Researcher: The target is a DEK-C domain-containing protein from Agaricomycetidae: MPMPVGGGGFDVGGGGPSDAELEGAVQDVLRNADLNTVTKREVRRTLEERFGMDLMSRKATINAVIDMVLLSQ

The starting antibody Fv, numbered sequentially along each chain, is: VH: QVQLVQSGAEVKKPGASVKLSCKASGFNSGIRPISWVRQAPGQGLEWMGEIISVLDRINYAQKFQGRVTITADTSTSTAYMELSSLRSEDTAVYYCARTKPEIVGDKINAYIPGFDSWGQGTLVTVSS VL: DIQMTQSPSSLSASVGDKVTITCHASQGISNYLAWYQQKPGKAPKPLIYAASNLQSGVPSRFSGGGSGADYTLTISSLQPEDFATYYCQQTYSLPWTFGQGTKVEIK

Predicted starting complex, target first:
């Protein structure tokens, strides 16, 4: 697994972003997206660019975060 | 489902400001764009702007940029619209309106369903 | 900005008539179009979204059609409660814009 960018103080218990970091990043991506056309795959791809790593193993988690942000009560 | 309840009618003088509220209720009050749409007497509908509070996302129609401020208080499920430097042309009924995202497969479709819920409207009268 | 032009601006019709209202967008909008009914003193009532989908509780005499830049709202048999003003609205891109309205009056 690639190392996290910047060697920051993140918990590296999987070599990638935490669920909380993913939630914040999803919100950032959606803040500027065309909300009529954006897809979950495009959100994931943008997250991969942001974190500099493959996030395919986190696909289900990312999709759940997107749904939570969009459909939360 | 979702009900939008707006604040009461206002009478203002030219040059003043008005701040209107729109409280969302019902079980589906999560992320949904909340828009403000006005209607001058005998005229059509005019979109003013929107907020998606969970995203800190705000968009204004160019005509109102600089005079309109839209905010939200998530703890009370209330959106606000403040219009400054009022003129007689601002006399109108002001509606809040909300969309429901329609997730179809991989697409999010936040606006395609249109405004499925409307508040009752707030009359703002601007007169000397 | 996408301009929405409705035709006609007003019409007179009798109960039982078929009424067709058109809405022209200044560009293609991919069926991202809603229709609303408004009666005096009331908020707009959603009728149709995505060009042809009836909102819940809307009578089946209402239907929507069209594609690209040109859309229609049809009332197959006008009823007394249908005398109102009708608005189209595009949901394709910001800023959201409405047609100027079509007033349907009793003849």
């Amino acid at each position: 697994m690639p190392m996290p960018v910047g060697g920051g103080g993140f918990d590296v218990g999987g070599g990638g972003p935490s669920d909380a970091e993913l939630e914040g990043a999803v919100q950032d991506v959606l803040r500027n997206a065309d909300l009529n056309t954006v897809t979950k795959r495009e959100v994931r791809r943008t997250l991969e660019e942001r974190f500099g790593m493959d996030l395919m193993s986190r696909k289900a988690t990312i999709n759940a975060v997107i749904d939570m942000v969009l459909l939360s009560q | 489902q979702v009900q939008l309840v707006q604040s009461g009618a206002e009478v203002k003088k030219p040059g003043a400001s008005v701040k209107l509220s729109c409280k969302a209720s019902g079980f589906n009050s999560g992320i949904r764009p909340i828009s403000w749409v006005r209607q001058a007497p005998g005229q059509g509908l005019e979109w003013m702007g929107e907020i998606i509070s969970v995203l800190d996302r705000i968009n204004y129609a160019q005509k109102f940029q600089g005079r309109v401020t839209i905010t939200a208080d998530t703890s009370t499920s209330t959106a606000y619209m403040e219009l400054s430097s009022l003129r007689s042309e601002d006399t109108a009924v002001y509606y809040c309106a909300r969309t429901k995202p329609e997730i179809v497969g991989d697409k999010i479709n936040a606006y395609i369903p249109g405004f499925d819920s409307w508040g009752q409207g707030t009359l703002v009268t601007v007169s000397s | 900005d996408i301009q929405m032009t409705q035709s006609p601006s007003s019409l007179s019709a009798s109960v039982g008539d078929k009424v067709t209202i058109t809405c022209h967008a200044s560009q293609g909008i991919s069926n991202y179009l809603a229709w609303y009914q408004q009666k005096p003193g009331k908020a707009p009532k959603p009728l149709i979204y995505a060009a042809s989908n009836l909102q819940s509780g809307v009578p089946s005499r209402f239907s929507g059609g069209g594609s690209g830049a040109d859309y229609t709202l049809t009332i197959s048999s006008l009823q007394p409660e249908d005398f109102a003003t009708y608005y189209c609205q595009q949901t394709y891109s910001l800023p959201w814009t409405f047609g100027q309205g079509t007033k349907v009056e009793i003849k």

Where do they meet?

Modeller: At the target's Leu35–Thr39 loop and the helices around it, including Leu30, Arg31, Lys40, Val69 and Leu70. All structures and binding effects here are predicted from modelled interfaces, not measured. Binder residues are marked heavy or light; the others are the target's.

Researcher: Does heavy Ser29Asn, in CDR-H1, increase binding, decrease it or leave it unchanged?

Modeller: Predicted binding is unchanged. Serine grazes target Ser72 and asparagine grazes Val69, so neither engages much.

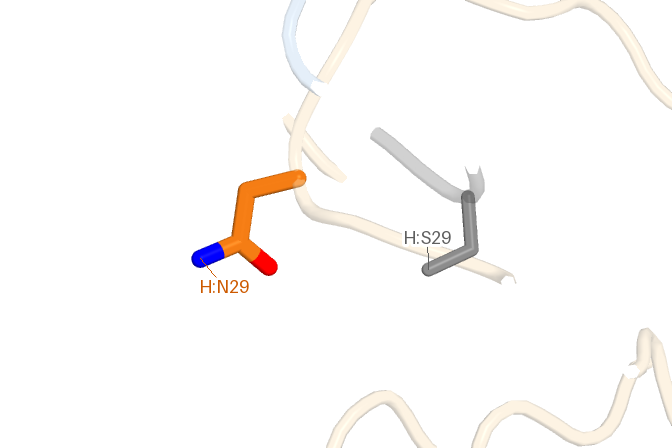
Heavy Ser29Asn has no target residue close enough to draw; close-ups show old side chains gray, new ones orange and target residues blue. The close-ups each come from a single predicted structure, whose polar contacts are dashed; the description keeps to bonds found in a majority of the models.

Researcher: Does heavy Gly30Tyr, next door, help or hurt?

Modeller: It is predicted to be neutral. Glycine brushes target Ser72, and the much larger tyrosine finds no lasting contact.

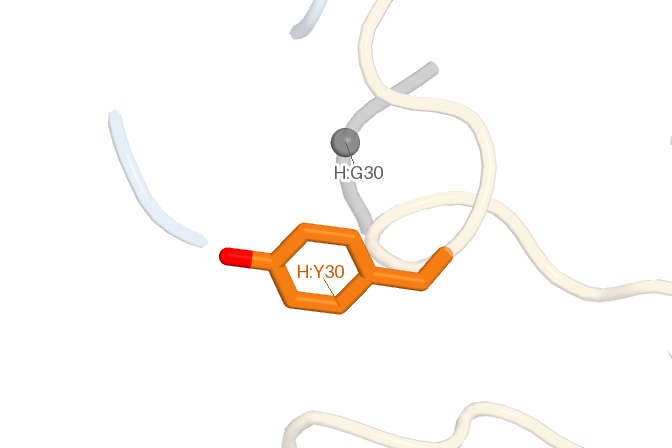
Heavy Gly30Tyr is shown, with no target residue within drawing range.

Researcher: Is heavy Gly30Ala + Ile108Val stronger or weaker?

Modeller: About equal, as modelled. Alanine makes no stable contact. In CDR-H3, valine keeps isoleucine's backbone hydrogen bond with target Val38 and its packing against Val38 and Leu70, so a smaller branched side chain seems adequate. Heavy Ile31 and Asn109 lose contacts without evident cost.

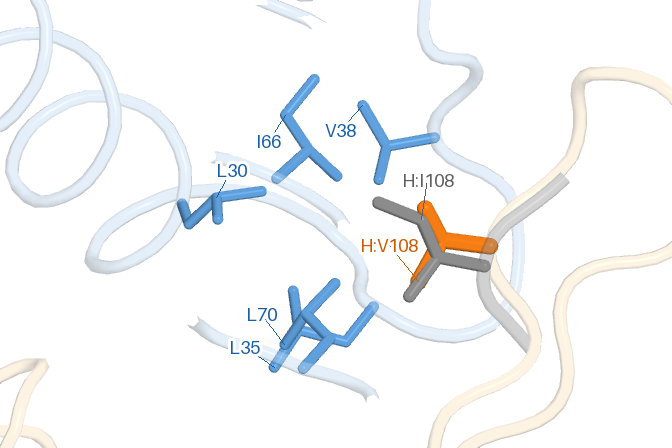
Heavy Ile108Val is shown with target Leu35, Val38 and Leu70.

Researcher: Which binds more tightly, heavy Pro113Leu or the running best?

Modeller: The variant, by prediction, so it becomes the running best. Neither side chain at this CDR-H3 position holds the target. Elsewhere, heavy Ile31 and Arg32 gain hydrogen bonds to the backbone of target Leu70, and light Tyr32 to that of Asn36. Removing proline's constraint may let the loops settle differently.

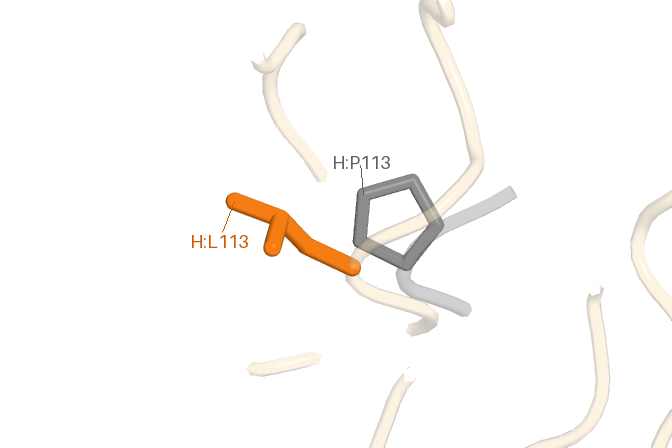
Heavy Pro113Leu is shown, with no target residue near enough to appear.

Researcher: How does heavy Arg57Phe, in CDR-H2, affect binding?

Modeller: Predicted binding decreases. Arginine hydrogen-bonds to the backbone of target Leu30, Arg31 and Ala33, and lies against Arg31 and Leu35. Phenylalanine only skims Arg31. Exposed carbonyls where a helix ends suit a hydrogen-bond donor, which this ring probably cannot replace.

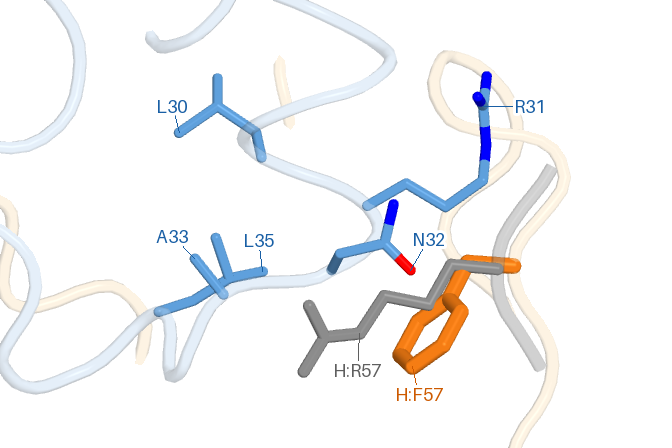
Heavy Arg57Phe is shown with target Leu30, Arg31, Ala33 and Leu35.

Researcher: How do you rate heavy Lys107Asn + Tyr111Ser, in CDR-H3?

Modeller: The pair hurts badly in the prediction. Lysine lightly contacts target Asn36 through Thr39; asparagine reaches only Thr39. Serine keeps tyrosine's backbone bond to Asn36 and adds a side-chain bond, but loses the ring's packing. Heavy Ile108 also loses its bond with Val38. The missing ring may matter, though neither change is isolated.

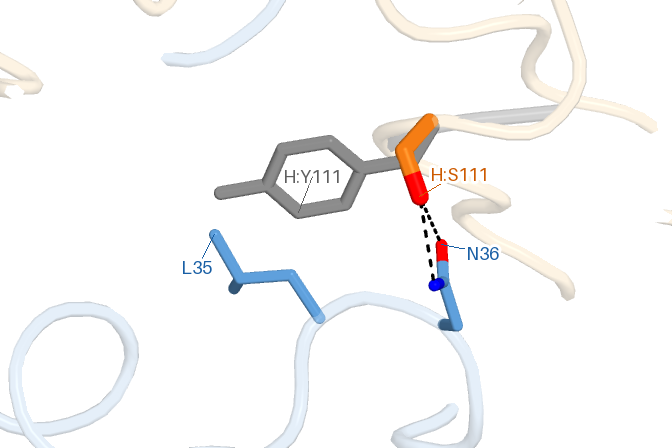
Heavy Tyr111Ser is shown with target Leu35 and Asn36.

Researcher: Stronger or weaker with heavy Ile31Trp, in CDR-H1?

Modeller: Weaker, as computed. Isoleucine nestles against target Val69 and Leu70 and bonds with both, backbone to backbone. Tryptophan rests on Gln27 and Val69 without those bonds, and heavy Arg32 loses its bond to Leu70. The bulky ring probably displaces the loop.

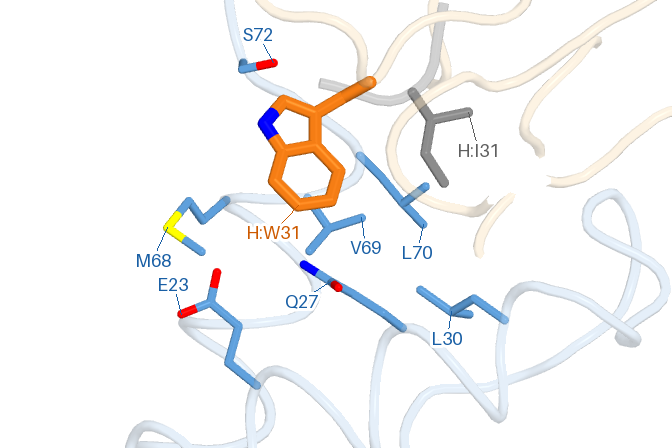
Heavy Ile31Trp is shown with target Gln27, Val69 and Leu70.

Researcher: How does heavy Asp106Ser, in CDR-H3, compare with the running best?

Modeller: The running best is predicted to bind more tightly. Serine keeps the backbone bond with target Lys40, but loses aspartate's packing against Thr39 and Lys40 and its bond to the Arg41 backbone. A carboxylate plausibly suits the exposed amides at this positively charged helix start.

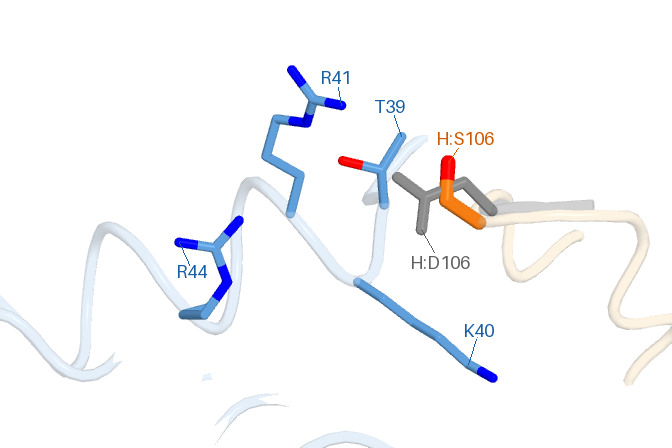
Heavy Asp106Ser is shown with target Thr39, Lys40 and Arg41.

Researcher: What is the effect of heavy Arg32Gln + Ile52Phe?

Modeller: Predicted binding increases, and both changes are carried forward. In CDR-H1, glutamine gives up arginine's bonds to the backbone of target Leu70 and Leu71, merely grazing Ser72. In CDR-H2, isoleucine hardly reaches Leu35, whereas phenylalanine spans Leu35 and Leu70. Heavy Val54 and Leu55 gain contact with Val69, while heavy Ile31 leaves Leu70. Better hydrophobic coverage is a plausible cause, but the credit belongs to the pair.

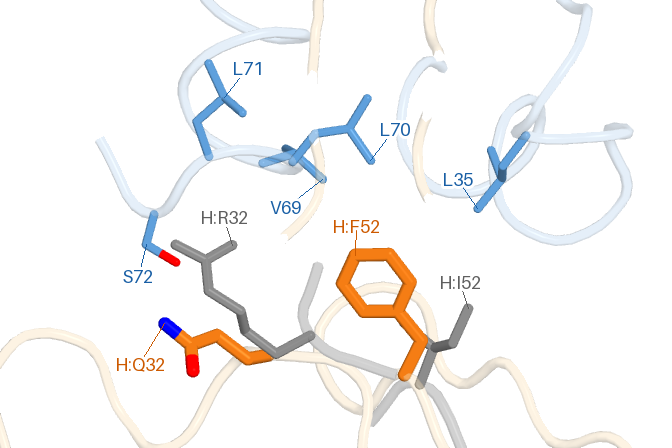
Heavy Arg32Gln + Ile52Phe is shown with target Leu35, Leu70, Leu71 and Ser72.

Researcher: Does heavy Leu55His + Arg57Phe, in CDR-H2, help or hurt?

Modeller: It is predicted to hurt greatly. Leucine covers target Gln27, Leu30 and Val69; histidine shifts to Glu23, Gln27 and Met68, hydrogen-bonding to Glu23. Phenylalanine now lies against Leu30, Arg31, Leu35 and Val69, but arginine's bonds are again missing, and heavy Phe52 loses Leu35. The new contacts apparently cannot compensate, though histidine's share is unknown.

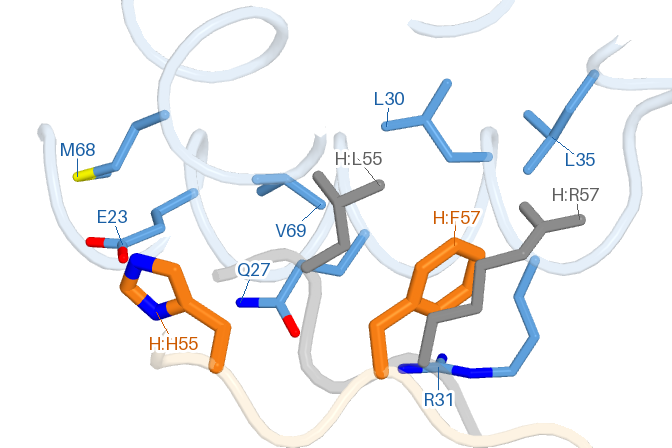
Heavy Leu55His + Arg57Phe is shown with target Glu23, Gln27, Leu30, Arg31 and Val69.

Researcher: Is heavy Glu102Asp, in CDR-H3, stronger or weaker?

Modeller: Neither; the predictions are about equal. Glutamate only brushes target Leu71, and the shorter aspartate has no persistent contact. Gains and losses elsewhere may cancel.

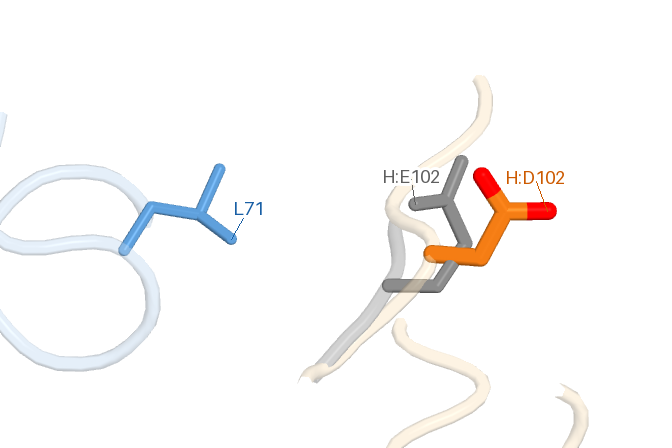
Heavy Glu102Asp is shown with target Leu71.

Researcher: Which holds more tightly, heavy Leu55Val or the running best?

Modeller: The running best, as modelled. Valine retains target Leu30 but loses Gln27 and Val69, suggesting that leucine's length is needed to bridge the helices. Heavy Ile108 and Tyr111 also lose contacts.

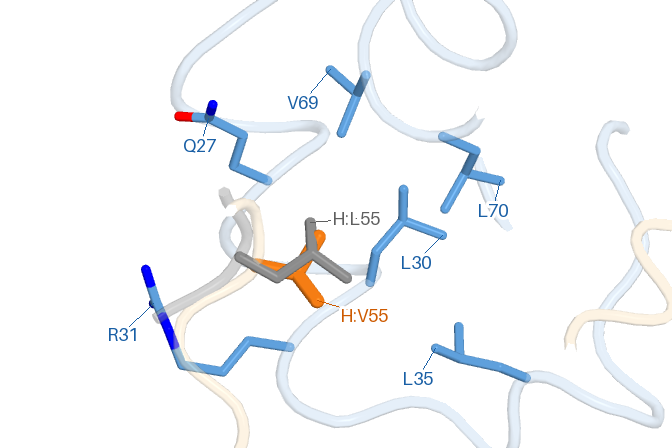
Heavy Leu55Val is shown with target Gln27, Leu30 and Val69.

Researcher: What does heavy Ile31Val do to binding?

Modeller: Computed binding is unchanged. Isoleucine now rests against target Ser72, and valine does likewise, so the extra carbon seems dispensable.

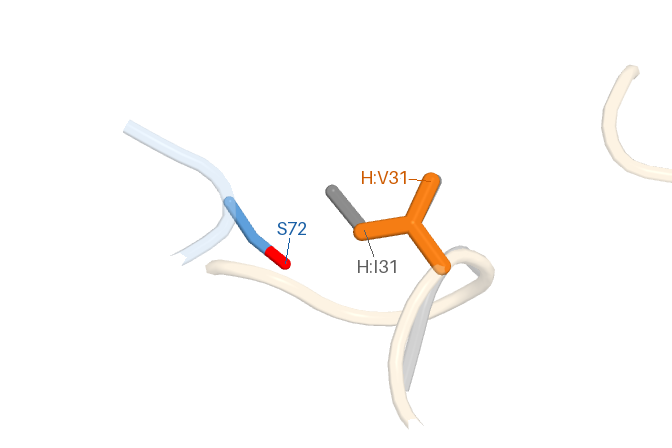
Heavy Ile31Val is shown with target Ser72.

Researcher: How do you rate heavy Asn109Leu, in CDR-H3?

Modeller: It is predicted to help and becomes the running best. Both side chains only skim target Leu35 and Asn36, and heavy Ile103 loses contact with Asp67. The contacts do not explain the gain.

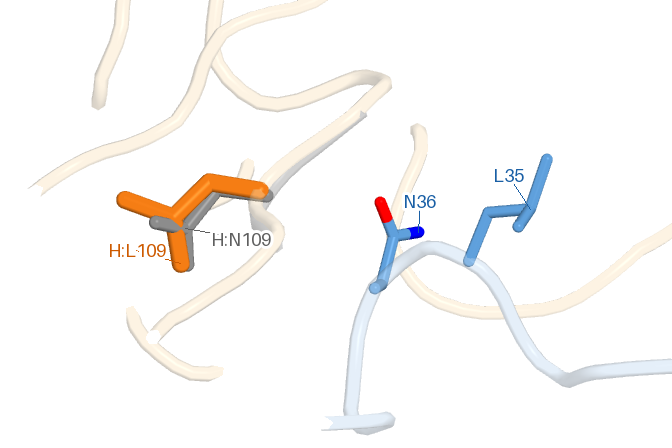
Heavy Asn109Leu is shown with target Leu35 and Asn36.

Researcher: Stronger or weaker with heavy Ile108Arg + Leu109Gly?

Modeller: Far weaker by prediction, and the variant cannot be placed reliably, so its contacts are unknown. Isoleucine sits among target Leu35, Val38 and Leu70, bonding to the Val38 backbone, while leucine lies at the edge. A charge may suit that oily patch poorly, and glycine may loosen the loop; the effects cannot be separated.

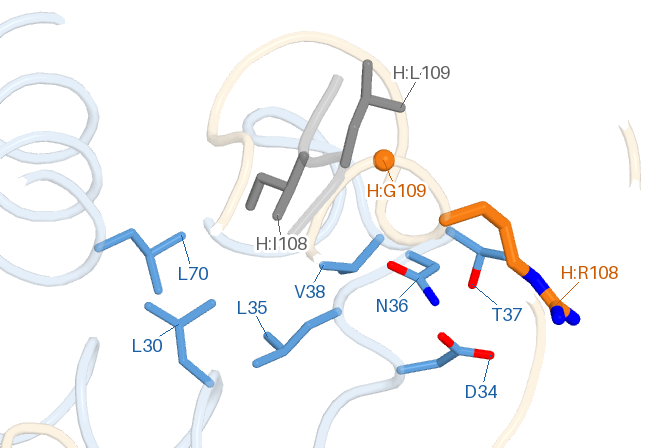
Heavy Ile108Arg + Leu109Gly is laid onto the earlier design's pose, beside target Leu35, Val38 and Leu70.

Researcher: Which design is best overall?

Modeller: The one with heavy Arg32Gln + Ile52Phe + Asn109Leu + Pro113Leu. It is predicted to bind far better than the start, with a confidently modelled interface: VH: QVQLVQSGAEVKKPGASVKLSCKASGFNSGIQPISWVRQAPGQGLEWMGEIFSVLDRINYAQKFQGRVTITADTSTSTAYMELSSLRSEDTAVYYCARTKPEIVGDKILAYILGFDSWGQGTLVTVSS VL: DIQMTQSPSSLSASVGDKVTITCHASQGISNYLAWYQQKPGKAPKPLIYAASNLQSGVPSRFSGGGSGADYTLTISSLQPEDFATYYCQQTYSLPWTFGQGTKVEIK

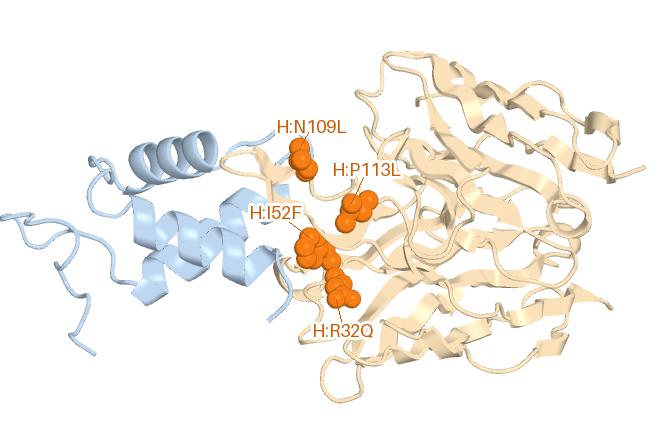
The final complex shows the target in pale blue, the binder in pale orange and side chains differing from the start as orange spheres.

Researcher: What does this target want from a binder?

Modeller: The predictions favor hydrophobic cover over target Leu30, Leu35, Val38, Val69 and Leu70, supplied by heavy Phe52, Val54, Leu55, Ile103 and Ile108. Around that patch, they favor partners for the target's backbone: heavy Arg57 donating hydrogen bonds to Leu30, Arg31 and Ala33, and heavy Asp106 accepting at Arg41. Heavy Ile108 and Ala110 pair with the target loop's backbone, while heavy Tyr111 and light Tyr32, Thr91 and Tyr92 surround Asn36. Leucine is favored at heavy 109 and 113, perhaps indirectly, and heavy 29, 30 and 102 tolerate the changes tried.

The predictions argue against tryptophan at heavy 31, shortening heavy Leu55, phenylalanine at heavy 57 and serine at heavy 106. Charge at heavy 108 and losing the ring at heavy 111 also look risky, though each appears only alongside another change.